Design review of a minibinder against a Pseudomonadota acetyltransferase domain protein

The binder covered one face of a helix near the N-terminus of the target, an acetyltransferase domain protein from Pseudomonadota, along with an adjoining strand and loops. This surface mixed nonpolar side chains with several glutamates.

Target sequence: MNQLQTRHAELSDIPSIEALIEYSVTELMMREYSDEQRRLSIGALFGVDRKLIEDRTYFVVESDGVIAGCGGWSFRRKAFGGEAVANREAGCLDPATEAAHIRAFYVHPQFARLGIATLLMKTSETAARERGFTRLQLTATLTGQHFYAKYGFQARERLDFLLPGDVRFPLVEMEFVCAEAERGGEPA

Starting binder, 91 residues: DIARPFKILIRSMAFRSLAAETGNLEELLEAAKEILKEVEASGSDSKESAKKYYKKFAKKMKKILIDGGNATEEQINQLVAIVRTIFGLPN

A model of the two together, with the target as the first chain:
Amino acid sequence: MNQLQTRHAELSDIPSIEALIEYSVTELMMREYSDEQRRLSIGALFGVDRKLIEDRTYFVVESDGVIAGCGGWSFRRKAFGGEAVANREAGCLDPATEAAHIRAFYVHPQFARLGIATLLMKTSETAARERGFTRLQLTATLTGQHFYAKYGFQARERLDFLLPGDVRFPLVEMEFVCAEAERGGEPA
Amino acid sequence: DIARPFKILIRSMAFRSLAAETGNLEELLEAAKEILKEVEASGSDSKESAKKYYKKFAKKMKKILIDGGNATEEQINQLVAIVRTIFGLPN
């Protein structure tokens, strides 16, 4: 009876998404990260990025009207400077030479193992390809690394994100090359 | 485990922050903790029981927010949305 529907996230979803992030990080990451790491990461590493919602590149998956997961992607290069922010060409990734960034995937603990992360990834990949990207990159948690590897991402490099109090949070950079056969011909 | 959503709610910074903006944080937390005790004492783990306790909390929460007099309709709707999200219930 559960029917999955994907839609763009709206700003009005932010309180619900924040609660989902807290629940997801607290409950789904216990095997890889300590309680201290998980507590400190909420707000510092994990949180809602309003820019993704405003860019229309953030999605929500609903199961019978319940927010069961969220995630999306970005075409933007990180930019600093409050006064010089008007340079949009310097702020966007070049689809011909750069990878789109997969961002901010979270699954509700009660809806785990229903293919929600796969649906969010396929939605994000499709949108990125429509904008001309042929490569995706992301920074995975150790918890999510297996999912991304199974989807076809390859690990590149480990890094530590530095949380308050010099607490380290290990992450893995990963990359994916989109299938050209789907863009130019029939599948095998 | 029908107690788990109440445990998450009590510690949720999203819930606590918005509840505090209404001036009702302590009463809302006490209501949630009281129901958590009922849940733990009941020994029930059915989804029908989970909906019953959610409805009990939602009713208490709305009364607290209305009696407190400072919560806007938007803040009440947002608090309800947070709770429904944590409990995995439709809006």
């Amino acid at each position: 009876m559960n029917q999955l529907q994907t839609r763009h996230a709206e700003l009005s979803d932010i309180p619900s998404i924040e609660a989902l992030i807290e629940y997801s990080v607290t409950e789904l990451m216990m095997r890889e990260y300590s309680d201290e790491q998980r507590r400190l990461s909420i707000g510092a590493l994990f949180g809602v990025d309003r820019k993704l919602i405003e860019d229309r590149t953030y999605f929500v998956v609903e199961s019978d009207g319940v927010i069961a997961g969220c995630g999306g992607w970005s075409f933007r290069r990180k930019a600093f400077g409050g006064e010089a922010v008007a340079n949009r060409e310097a702020g966007c990734l070049d689809p011909a030479t750069e990878a789109a960034h997969i961002r901010a995937f979270y699954v509700h603990p009660q809806f785990a193992r229903l293919g929600i992360a796969t649906l969010l990834m396929k939605t994000s990949e499709t949108a990125a390809r429509e904008r001309g990207f042929t490569r995706l990159q992301l920074t995975a948690t150790l918890t999510g690394q297996h999912f991304y590897a199974k989807y076809g991402f390859q690990a590149r490099e480990r890094l530590d994100f530095l949380l308050p109090g010099d607490v380290r949070f290990p992450l893995v950079e990963m990359e994916f090359v989109c299938a050209e056969a789907e863009r130019g011909g029939e599948p095998a | 485990d029908i107690a788990r959503p109440f445990k998450i709610l009590i510690r949720s910074m999203a819930f606590r922050s918005l509840a505090a903006e209404t001036g009702n944080l302590e009463e809302l937390l006490e209501a949630a903790k009281e129901i958590l005790k009922e849940v733990e004492a009941s020994g029930s783990d059915s989804k029908e029981s989970a909906k019953k306790y959610y409805k009990k909390f939602a009713k208490k929460m709305k009364k607290i927010l209305i009696d407190g007099g400072n919560a806007t309709e938007e803040q009440i709707n947002q608090l309800v949305a947070i709770v429904r999200t944590i409990f995995g219930l439709p809006n």

All structures and binding effects here were predicted by a model, and none was measured. Each variant was built from, and compared with, the best design so far, called the reference. Residues belong to the binder unless marked as the target's.

1. I82->Q changed a helix 5 residue that rested on target P15. Predicted affinity decreased, and I82 stayed. The glutamine touched target P15 and A19, but its polar amide probably suited this nonpolar patch poorly.

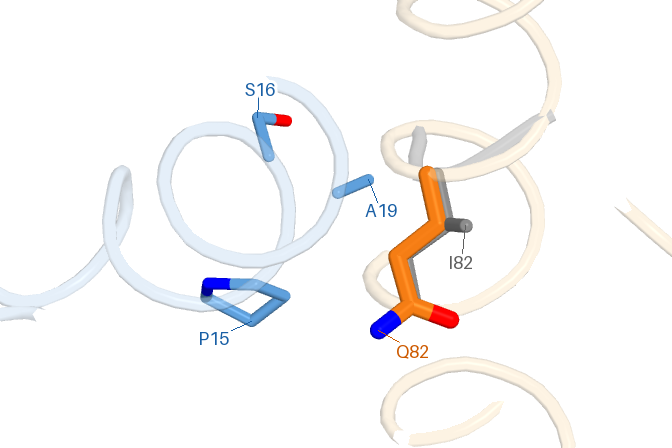
I82->Q beside target P15, S16 and A19, with the old side chain gray, the new one orange and target residues blue. Each close-up shows one of several predicted models, with close polar atoms joined by dashes; some don't hold up in repeat predictions, and the text doesn't count them.

2. I8->F replaced a helix 1 residue lying against target Y23, T26 and E27. Predicted affinity increased, making this the reference. F8 met target E22, Y23 and T26, and its broad ring plausibly covered that stretch better. Elsewhere, I82 reached target A19, while A14 left target E18.

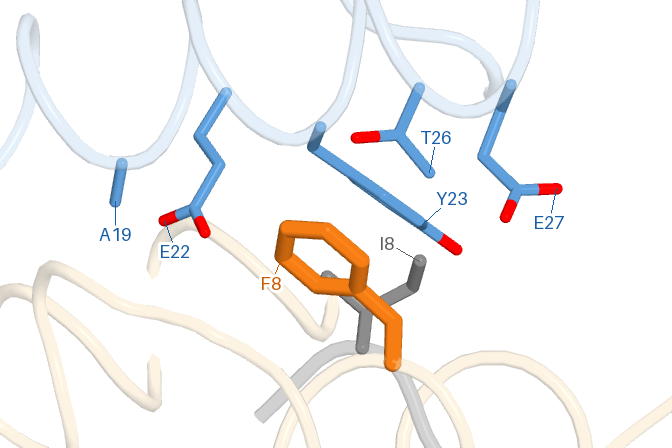
I8->F with target E22, Y23, T26 and E27.

3. R4->H, T85->V and L89->P came together. In helix 1, R4 had formed a salt bridge with target E27. In helix 5, T85 had touched target L20 and hydrogen-bonded to target S16 and, through its backbone, target H108. Loop residue L89 had grazed target V66. The variant increased predicted affinity and became the reference. H4 hydrogen-bonded to target E27, V85 kept the backbone bond and lay against target A19 and L20, and P89 met target Q110 and F111. Q78 and R84 gained hydrogen bonds to the target backbone, and A14 regained target E18. Better nonpolar packing may have helped, though no change was isolated.

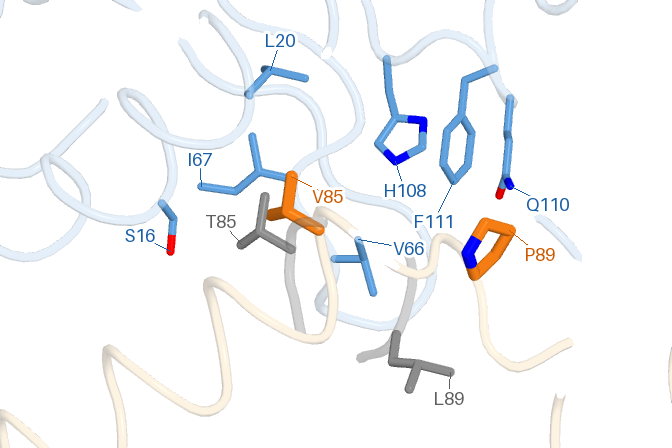
T85->V and L89->P with target S16, L20, H108, Q110 and F111.

4. R84->Q altered a helix 5 residue that touched target V66 and hydrogen-bonded to the backbone of target D64. Predicted affinity was essentially unchanged, so the reference stood. Q84 lost the bond but still touched target V66, as P89 now did, suggesting that the bond was dispensable.

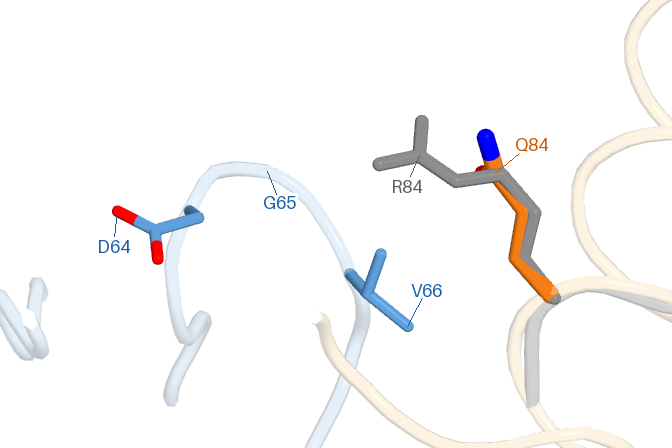
R84->Q near target D64, G65 and V66.

5. H4->E replaced the histidine bonded to target E27. The result was a decrease in predicted affinity, and H4 was retained. E4 made no stable target contact, probably because the two carboxylates repelled each other.

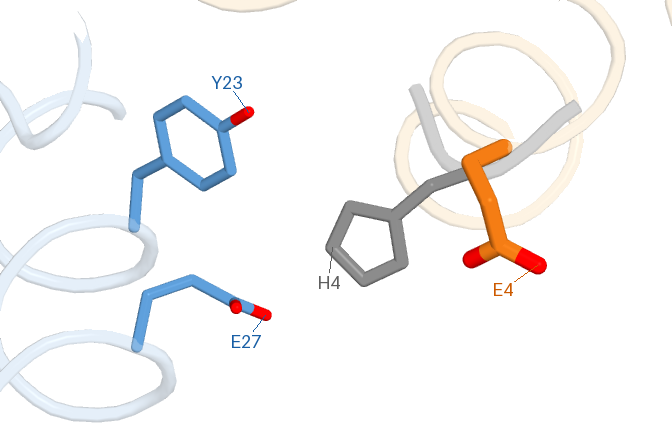
H4->E with target Y23 and E27.

6. K47->A shortened a helix 4 residue that had no lasting target contact. Predicted affinity held about level, and the change was not kept. Alanine made none either, consistent with a position outside the interface.

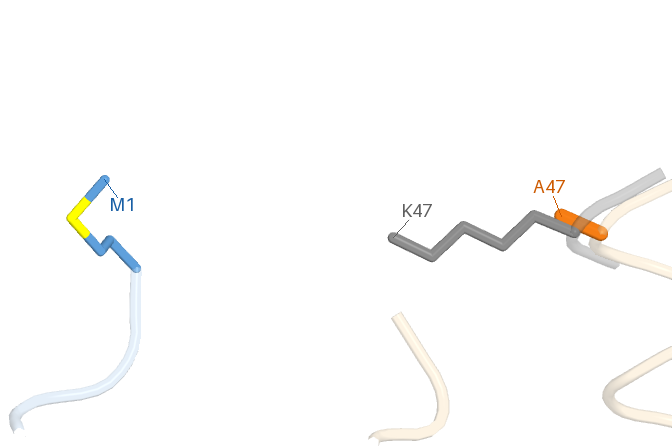
K47->A, with target M1 drawn.

7. A14->W, G88->Q and N91->T were combined. A14, in helix 2, had sat against target E18 and A19, its backbone bonded to target E22. In the terminal loop, G88 had brushed target H108 and Q110, and N91 target N2 and D64. Predicted affinity decreased sharply, leaving the reference in place. W14 hydrogen-bonded to target E18 but left target A19, Q88 engaged target V66, I67, H108 and F111, and T91 touched target N2. Q78 and R84 lost their bonds to the target backbone. The added bulk may have displaced the binder despite these new contacts.

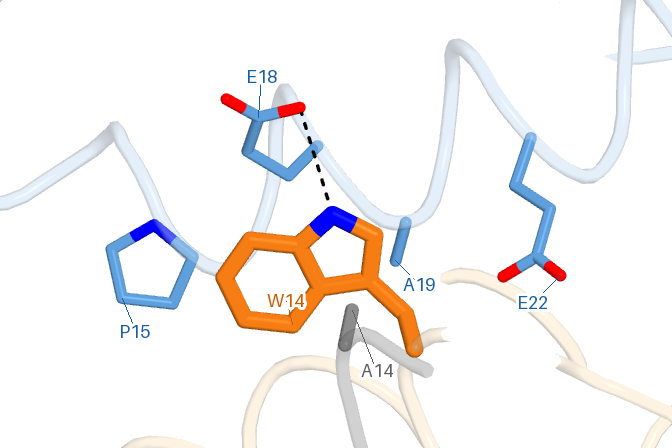
A14->W with target P15, E18, A19 and E22.

8. M13->I changed a helix 2 residue whose backbone hydrogen-bonded to target E22. With predicted affinity about the same, M13 stayed. The bond persisted, and L18 gained contact with target P15. A backbone interaction could presumably accommodate either side chain.

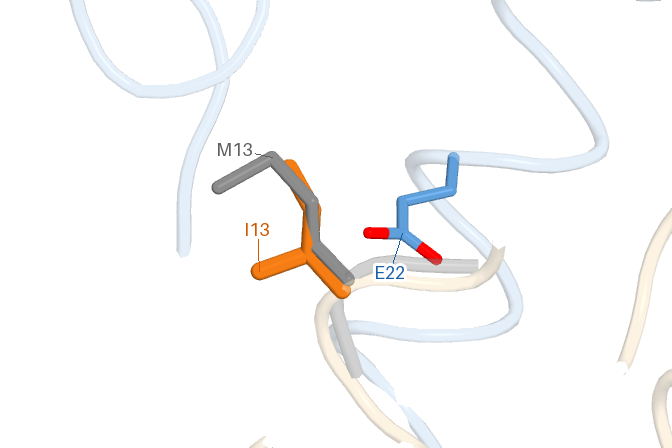
M13->I beside target E22.

9. F8->S, A14->I and N91->G replaced the ring on target E22, Y23 and T26, the alanine on target E18 and A19, and the terminal residue near target N2 and D64. A large decrease in predicted affinity ruled the variant out. It could not be placed reliably on the target, so contacts offered no explanation. Loss of the ring and crowding at position 14 were both possible causes.

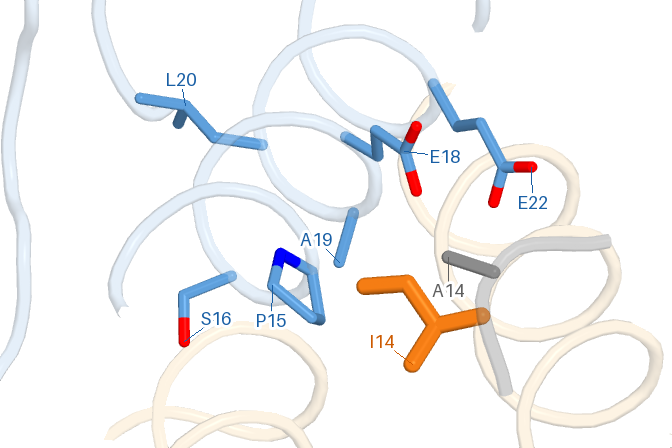
A14->I, overlaid on the reference's pose, with target E18, A19 and E22.

10. F8->I, S12->N and K47->Q changed the same ring, a loop serine hydrogen-bonded to target E22, and the noncontacting lysine. Predicted affinity decreased, and none was carried forward. I8 touched target Y23 and E27, N12 bonded to the backbone of target A19, and Q47 stayed clear. Although M13 now leaned on target E22, positions 12 and 14 lost their bonds to it, which may have compounded the loss of the ring.

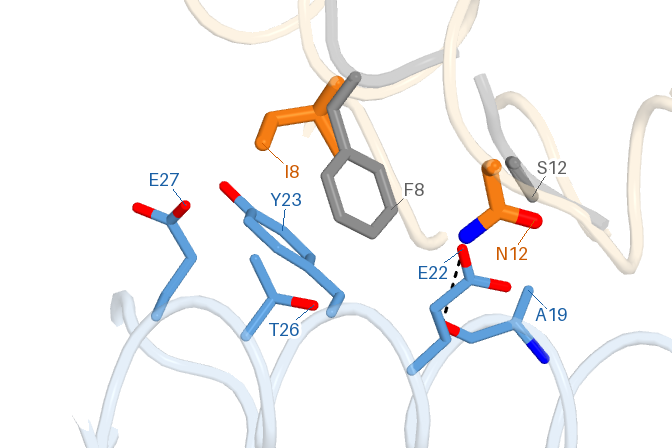
F8->I and S12->N with target A19, E22, Y23 and E27.

11. H4->F, Q78->E and G88->T were tried together. H4 had bonded to target E27, and G88 had skimmed target H108 and Q110. Q78, in helix 5, had touched target P15 and bonded to the backbone of target S12. Predicted affinity decreased greatly, and the reference remained. F4 lay on target Y23 and E27, E78 on target P15, and T88 on target H108 and F111, while P89 lost target F111. Both hydrogen bonds disappeared, a plausible cost alongside the added negative charge near an acidic surface.

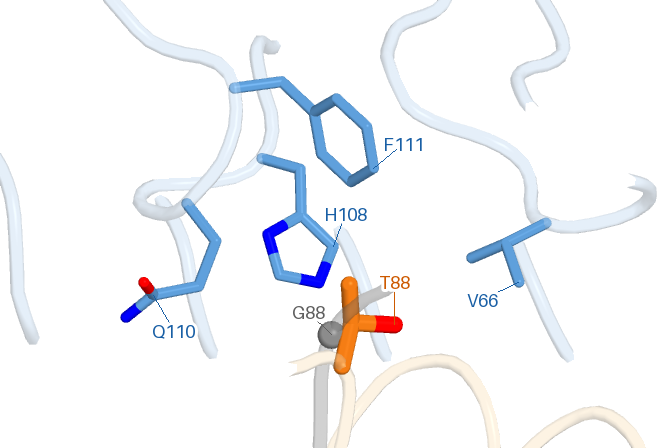
G88->T with target V66, H108, Q110 and F111.

12. F8->A removed the ring covering target E22, Y23 and T26. This decreased predicted affinity, so F8 was kept. Alanine held no steady contact, apparently being too short to reach the target helix.

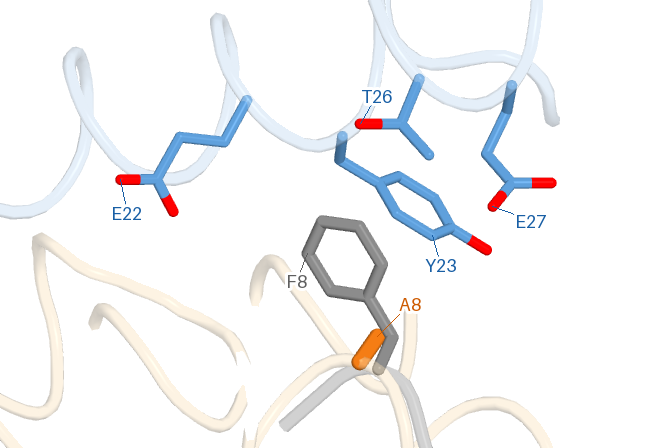
F8->A with target E22, Y23, T26 and E27.

13. I82->W enlarged the residue seated on target P15 and A19. Predicted affinity showed a steep decrease, and the change was dropped. W82 retained only target A19, A14 lost its packing, and Q78 lost its hydrogen bond. V85 and I86 gained contacts, but the indole probably pushed neighbouring parts of the interface apart.

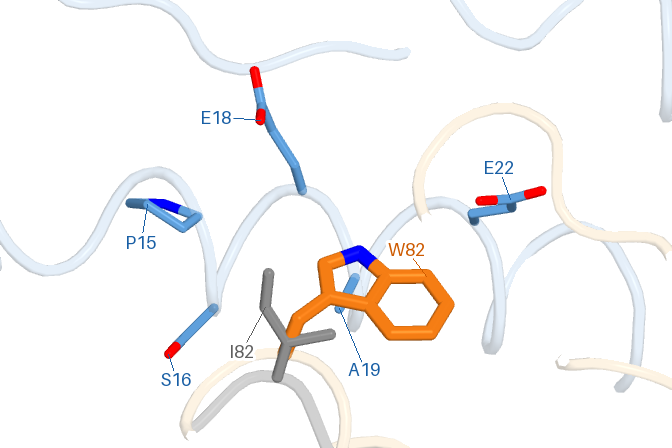
I82->W with target P15, E18 and A19.

14. H4->V, F8->I and P89->Y replaced the partner of target E27, the ring on target E22, Y23 and T26, and the proline on target Q110 and F111. The variant was set aside after a large decrease in predicted affinity. V4 touched target Y23 and E27 without a hydrogen bond, I8 touched target Y23 and T26, and Y89 only grazed target V66. Q78 and R84 also lost their bonds, so several losses may have added up.

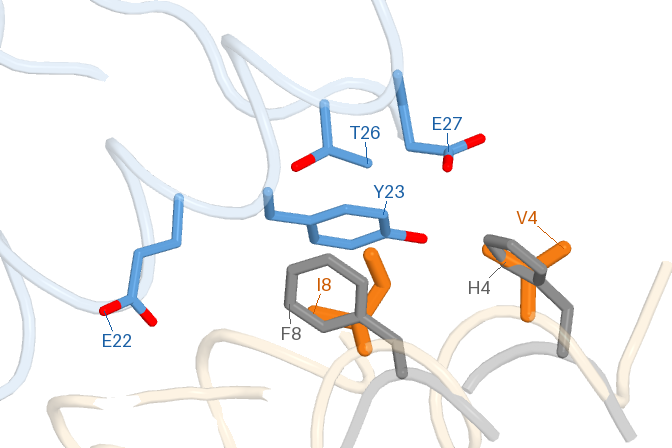
F8->I and H4->V with target E22, Y23, T26 and E27.

15. I82->L, I86->W and G88->N changed the isoleucine on target P15 and A19, a helix 5 neighbour lightly touching target Y23, and the glycine near target H108 and Q110. Predicted affinity decreased markedly, and the reference was retained. No dependable binding arrangement emerged, leaving crowding by tryptophan as only a conjecture.

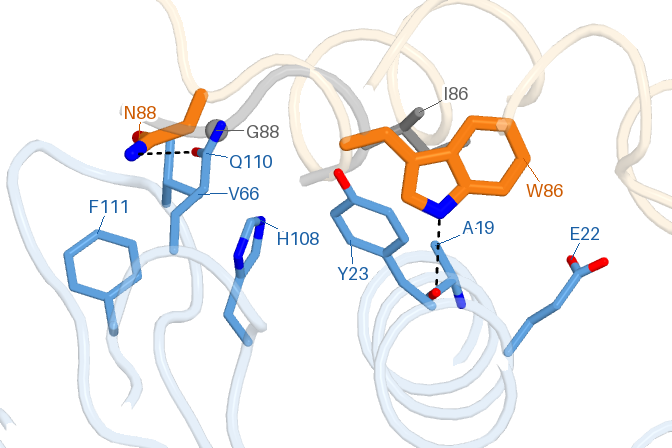
G88->N and I86->W with target A19, Y23, H108 and Q110.

16. R84->K swapped the arginine contacting target D64 and V66 for another positive residue. Predicted affinity scarcely moved, and R84 stayed. K84 only brushed target G65 and V66, again suggesting that this position contributed little.

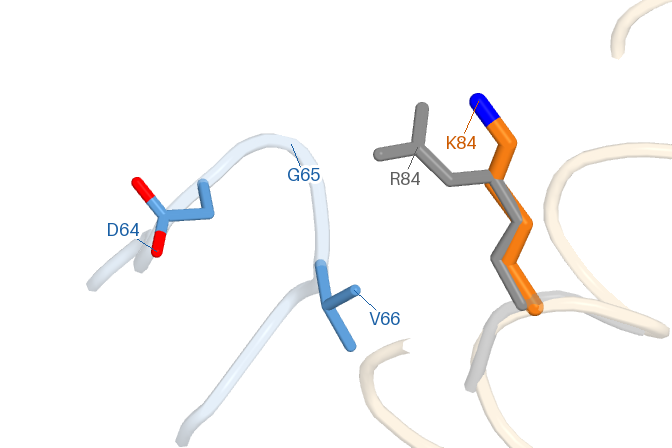
R84->K near target D64, G65 and V66.

The best design was variant 3, carrying R4->H, I8->F, T85->V and L89->P. It had a confidently modelled interface and a large increase in predicted affinity over the start.

Final sequence: DIAHPFKFLIRSMAFRSLAAETGNLEELLEAAKEILKEVEASGSDSKESAKKYYKKFAKKMKKILIDGGNATEEQINQLVAIVRVIFGPPN

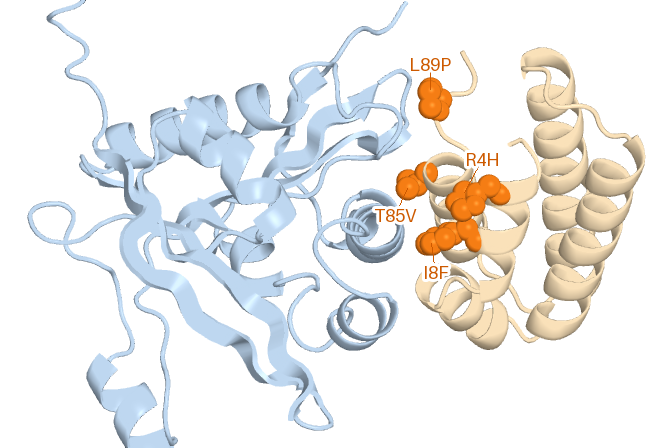
The final complex, with the target pale blue, the binder pale orange and side chains that differ from the start as orange spheres.

The predictions favored an aromatic ring at position 8 against target E22, Y23 and T26, a moderately sized nonpolar residue at 82 on target P15 and A19, and a hydrogen-bond donor rather than an acid at 4, facing target E27. Single changes supported each preference. Evidence from combined changes was less direct, favoring V85 on target A19 and L20, P89 on target Q110 and F111, small residues at 14 and 88, and hydrogen bonds from positions 12 to 14 to target E22 and from Q78 to target S12. Positions 13, 47 and 84 tolerated the substitutions tried alone. The predictions argued against shrinking position 8, placing a polar or very large side chain at 82, and adding bulk that gained new contacts at the expense of existing ones.